User: The target is an HU family DNA-binding protein from Bacteroidales.

Target sequence: MHKHQLENELATSAKLPLSTAVKAIDGLIRIMKEKLAEGEEISIRGFGTLSVVNREERKGRNPQTGEEKTIPAHRSVKFRPSKEFKETLNN

Starting minibinder: SEAERRERRRIAYLINALIFLRLISDLEEEGEESHEQMLADLRGYFALFMMAAQKAAGDRDLARATLQSGLDAVEAAGDNDELIEFMRDVLSNN

Co-folded model of the target and the binder:
Amino acid sequence: MHKHQLENELATSAKLPLSTAVKAIDGLIRIMKEKLAEGEEISIRGFGTLSVVNREERKGRNPQTGEEKTIPAHRSVKFRPSKEFKETLNN
Amino acid sequence: SEAERRERRRIAYLINALIFLRLISDLEEEGEESHEQMLADLRGYFALFMMAAQKAAGDRDLARATLQSGLDAVEAAGDNDELIEFMRDVLSNN
């Protein structure tokens, strides 16, 4: 699903003009990026918690090939699903 | 009503899927190879929200395919065992 297709679907579903939906999403993403860059967690009831974590260098394997590879130290976005979201996904 | 609640949940899942899709797009435009694991994780999160929206719309076969695609991406990168185990569990229940 491309960004534009998803934006159109959101606007239609929410019964908003497309330009209004796009502006709202742009603002939300800007705020989320700012908060995550500041090291804050973003928690939304019924959804879960987003944060930035540091992951240390480790060795891993491609589960399909068994080939060993080194995974360098990096930053990642971690999502902790809420109980409610987990129930939605599993039912 | 139940229909209204389902539609609100579907919209919420679409908003979250769009957030992850925008983060993926921004990171891909940077073109840094060091972002490979982060991109894989973001694709996994995108798949979870997209499948939740598809399930809310009644598209269960599509939801399962979406989840499988995201799991494949996270497994290929190999660093996030917690997410892999979670997605496998979700897949087994769908």

Read every effect on binding as a prediction, drawn from structures that are themselves computed.

For the first round, would S34H/F86Y be a gain or a loss for binding?

Expert: A predicted loss. The binder's S34 only grazes target H74, while F86, in helix 4, rests against target P81, K86 and L89. The variant has no reliable modelled placement, so neither replacement can be singled out.

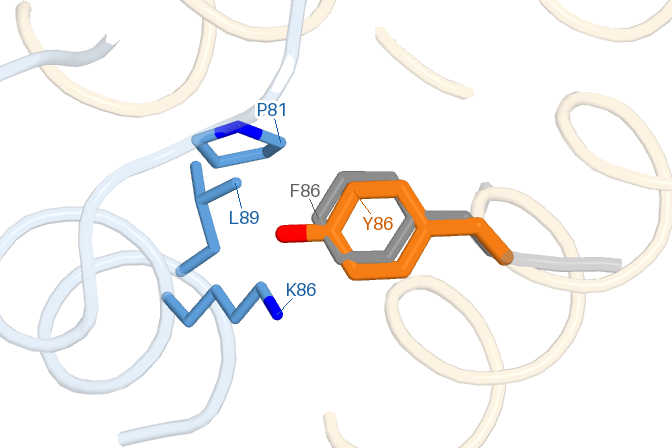
F86Y with target P81, K86 and L89; close-ups show the old side chain gray, the new one orange and target residues blue. In every panel, a dashed line is a polar contact in that particular model; the text counts only contacts that most of the models share.

User: Is S34D alone predicted to improve on the reference, our best design so far?

Expert: No, they are roughly equal. Aspartate gives up serine's faint touch on target H74, which apparently contributes little.

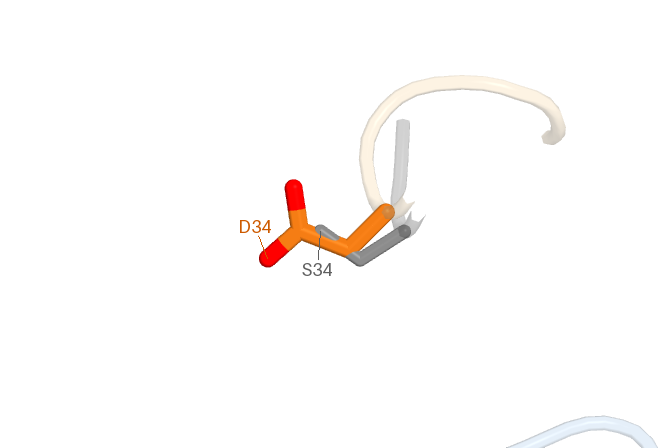
S34D, with no target residue near enough to draw.

User: Might M38E be expected to bind more poorly?

Expert: No, it should bind better, and it becomes the reference. In helix 2, methionine lies along target strand residues R75, S76 and V77. Glutamate stays against S76 and hydrogen-bonds to the V77 backbone. A polar group may suit this strand edge, although hydrogen bonds from binder Y13, Y45 and D79 are lost.

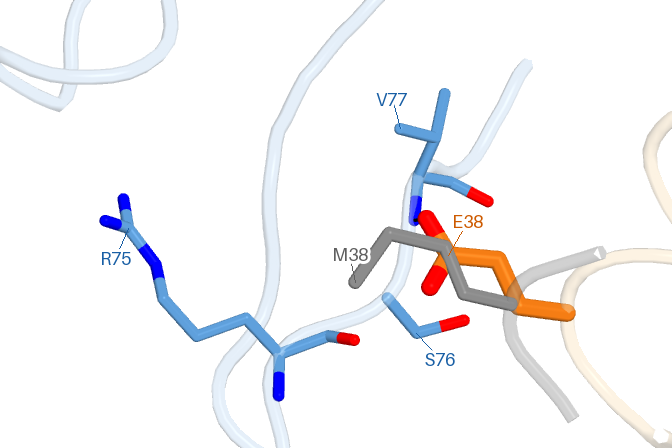
M38E with target R75, S76 and V77.

User: Any binding benefit from E82D?

Expert: No predicted benefit, and no harm. This helix 4 glutamate just brushes target K78, and the shorter aspartate has no lasting contact, so little seems at stake.

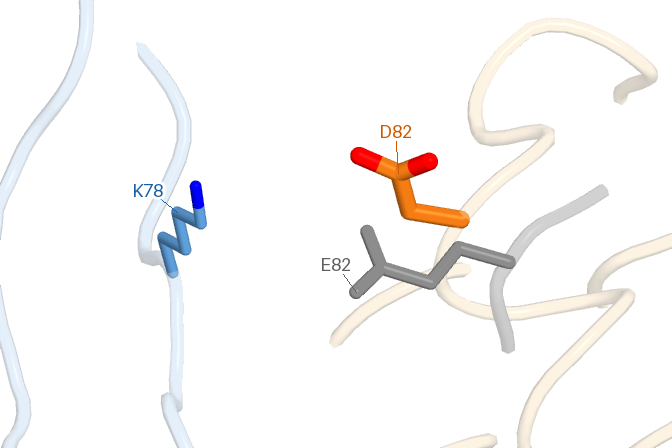
E82D with target K78.

User: Would K55S hurt how the binder sticks?

Expert: Yes, it's predicted to hurt badly. From helix 2, lysine hydrogen-bonds to the backbone of target T88, L89 and N91, at the end of the last helix. Its positive charge suits the carbonyls exposed at such a helix end, and serine is probably too short to reach them.

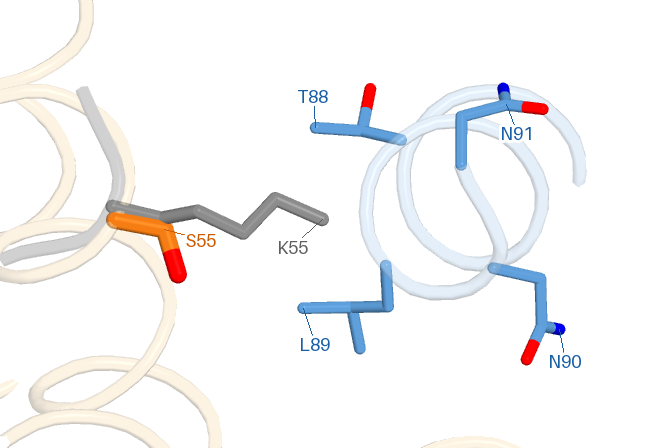
K55S with target T88, L89, N90 and N91.

User: Would L23R be a gain or a loss?

Expert: A large predicted loss. L23, in helix 1, leans on target K33. Arginine would bring a positive charge beside that lysine, but the variant's placement is too uncertain to confirm repulsion.

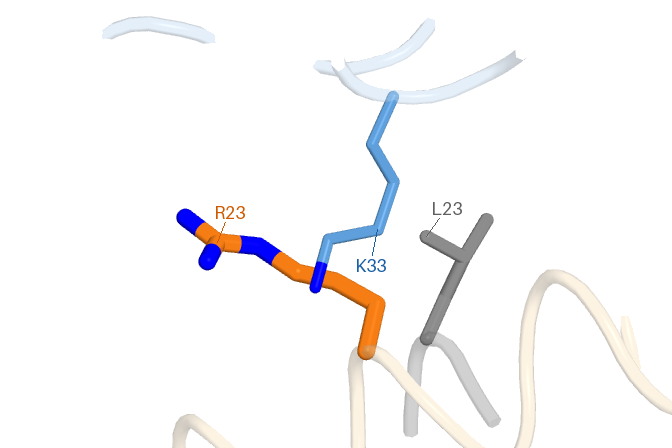
L23R with target K33.

User: Is L23G predicted to improve on the reference?

Expert: No, it's a big step backward, again without a trustworthy pose. Glycine adds no charge, so repulsion cannot explain both results. More likely the position needs leucine's nonpolar bulk, and glycine may also loosen the helix.

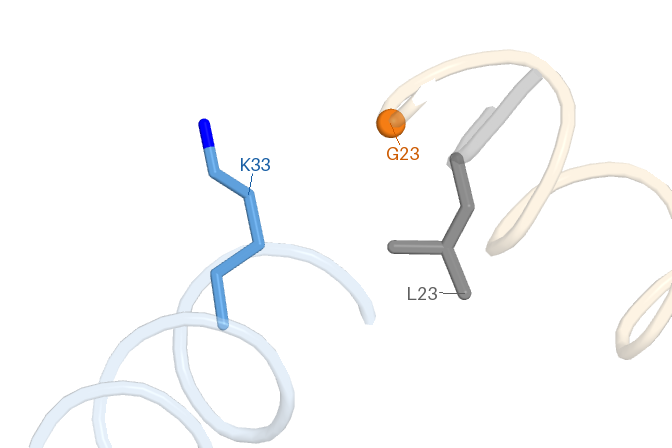
L23G with target K33.

User: Might Y45R be expected to bind more poorly?

Expert: Yes, much poorer binding is expected. This helix 2 tyrosine lies against target K78 and F79 and hydrogen-bonds to the F79 backbone. The arginine variant finds no dependable pose; plausibly, a flexible, charged chain substitutes poorly for a ring here.

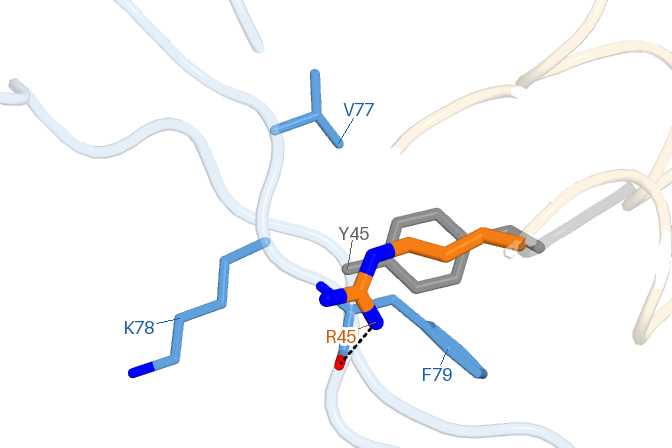
Y45R with target V77, K78 and F79.

User: Any benefit from L14E/R22I?

Expert: None. It's a major predicted liability. In helix 1, L14 touches target E9, whereas glutamate reaches target M1 and puts like charges together near E9. R22, despite nearby target K3, forms salt bridges with target E7 and D26; isoleucine keeps only the contact with target I29. The pose also shifts. Either replacement could be responsible, since both seem ill-suited to these acidic neighbors.

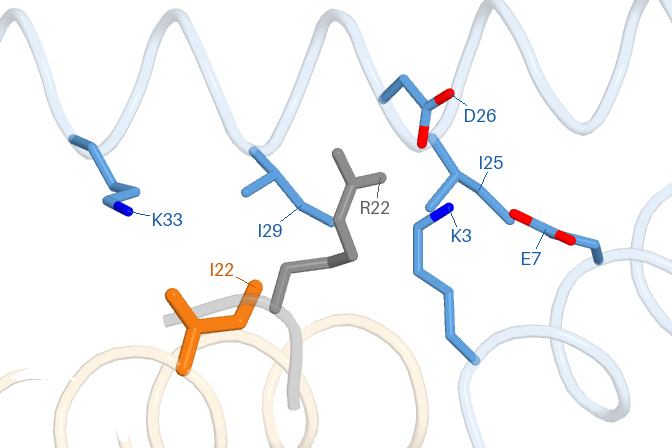
R22I with target K3, E7, I25, D26, I29 and K33.

User: Would M50Q hurt binding?

Expert: No, likely no real effect. In helix 2, methionine sits against target M1, which glutamine scarcely meets. New contacts, including binder F46 with target L6, may compensate.

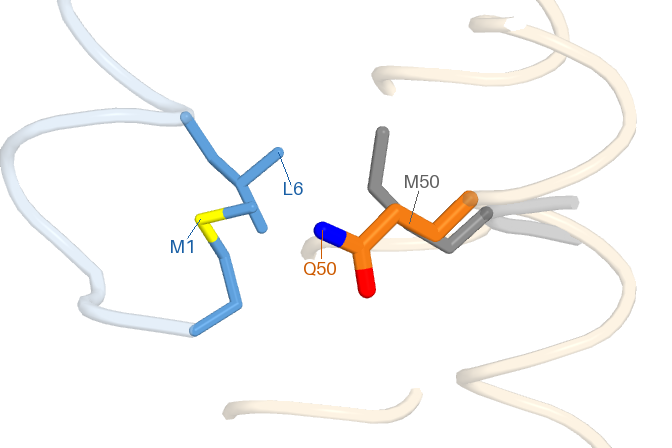
M50Q with target M1 and L6.

User: Would F46K be a gain or a loss?

Expert: Neither one, by prediction. This helix 2 phenylalanine only skims target M1 and L6, and lysine still skims M1. Such light contact may explain why a charge is tolerated.

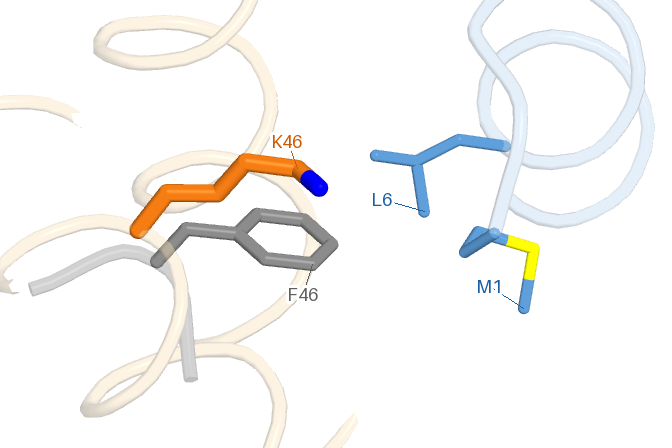
F46K with target M1 and L6.

User: Is D89Y predicted to be an improvement?

Expert: No, it's about level. In helix 4, tyrosine turns aspartate's marginal contact with target N90 into a fuller one. However, binder Y45 leaves target K78 and binder F86 leaves target P81, perhaps cancelling any gain.

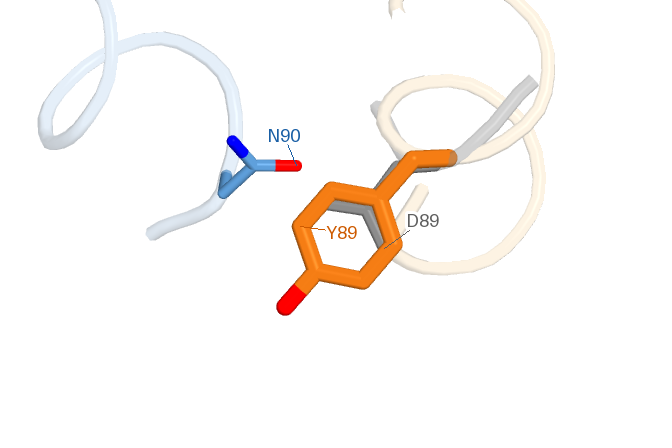
D89Y with target N90.

User: Might K55L/F86Q be expected to bind more poorly?

Expert: Yes, poorer binding is expected. Leucine cannot make lysine's hydrogen bonds to the target backbone. Glutamine keeps target P81 but loses K86 and L89, and binder L48 also parts from target L89. Both replacements may contribute, and the contacts don't explain why the drop is milder than with K55S.

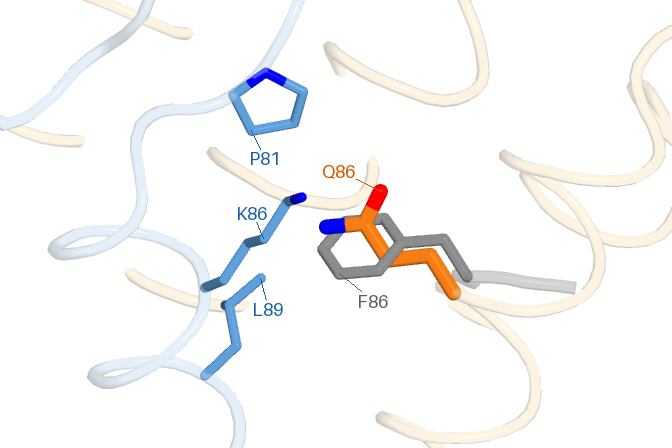
F86Q with target P81, K86 and L89.

User: Any benefit from F20L/L48Q?

Expert: Yes, a large predicted benefit, making this the new reference. In helix 1, F20 contacts target L50 and F79, while leucine contacts F47 and F79. Binder N16 and I19 also gain target F47, which A12 and Y13 lose, and binder L23 gains target L50. In helix 2, Q48 keeps leucine's contact with target L89 and adds F85. The smaller residue at 20 may let helix 1 settle into this hydrophobic patch, but neither replacement is tested alone.

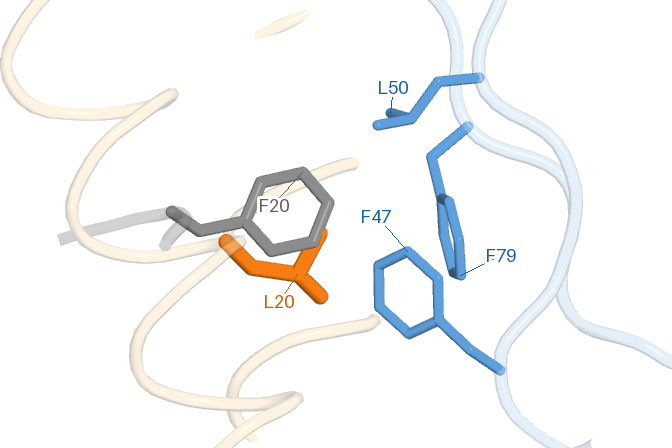
F20L with target F47, L50 and F79.

User: Would E7L/L42A hurt binding?

Expert: Yes, it's predicted to hurt a great deal. In helix 1, leucine meets target S13 more fully than glutamate does. In helix 2, alanine loses leucine's light touch on target V77 and F79. Binder L23 also loses target L50, and E38 loses target V53. L42 might support the surrounding packing, but the effects cannot be separated.

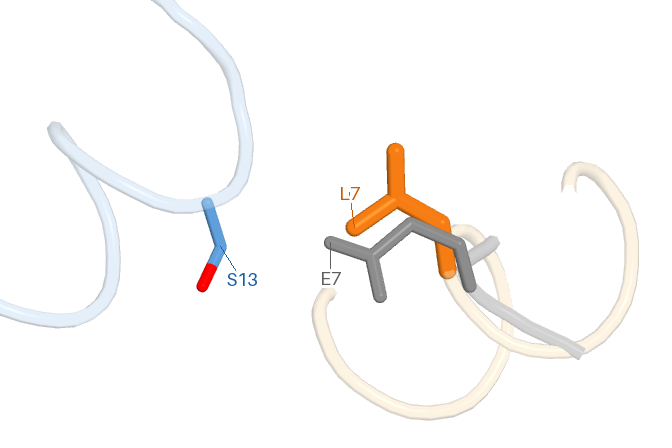
E7L with target S13.

User: Would E7Q be a gain or a loss?

Expert: Neither is predicted, although glutamine adds a hydrogen bond to the target S13 backbone. The binder's negative charge here seems dispensable. That casts suspicion on L42A in the previous round, without clearing E7L.

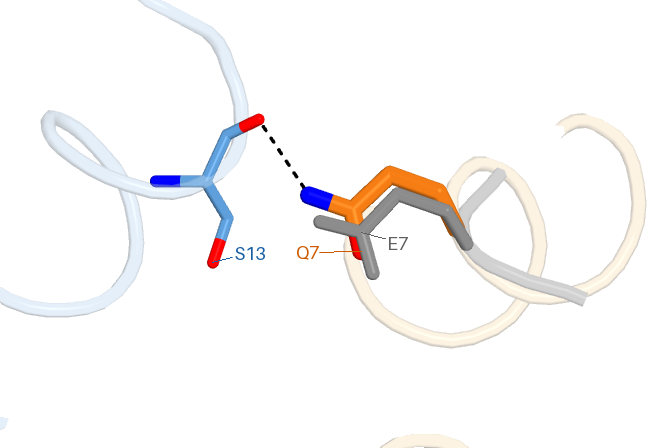
E7Q with target S13.

User: Which design comes out best, and what does this target want?

Expert: The best carries F20L/M38E/L48Q and is predicted to bind far better than the start, with a confidently modelled interface.

Final sequence: SEAERRERRRIAYLINALILLRLISDLEEEGEESHEQELADLRGYFAQFMMAAQKAAGDRDLARATLQSGLDAVEAAGDNDELIEFMRDVLSNN

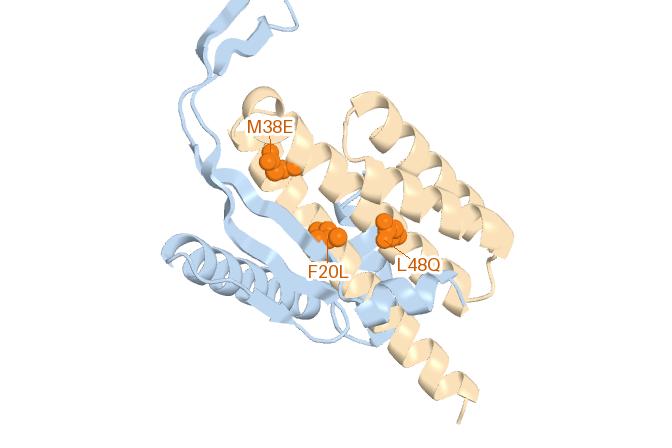
The final complex, with the target pale blue, the binder pale orange and side chains that differ from the start as orange spheres.

The predictions favor a hydrophobic center. Binder I19, L20, L23, Y45 and F49 together cover target L28, I29, M32, F47, L50, F79 and F85, while L18 lies against target L6 and I25. Leucine is preferred at 23 and tyrosine at 45, and leucine at 20 is favored together with glutamine at 48.

Around that center, they favor well-matched polar groups. Binder K55 reaches the target's C-terminal backbone, and in the final model E38 forms a salt bridge with target R55 and a hydrogen bond with S76. Binder R10, R22 and D26 pair with target E9, D26 and K33, respectively.

They argue against shortening K55, putting arginine or glycine at 23, or putting arginine at 45. L14, R22, L42 and F86 look worth keeping, though that evidence comes only from paired replacements. Binder positions 7, 34, 46, 50, 82 and 89 each tolerate the single replacement tried, with no predicted gain.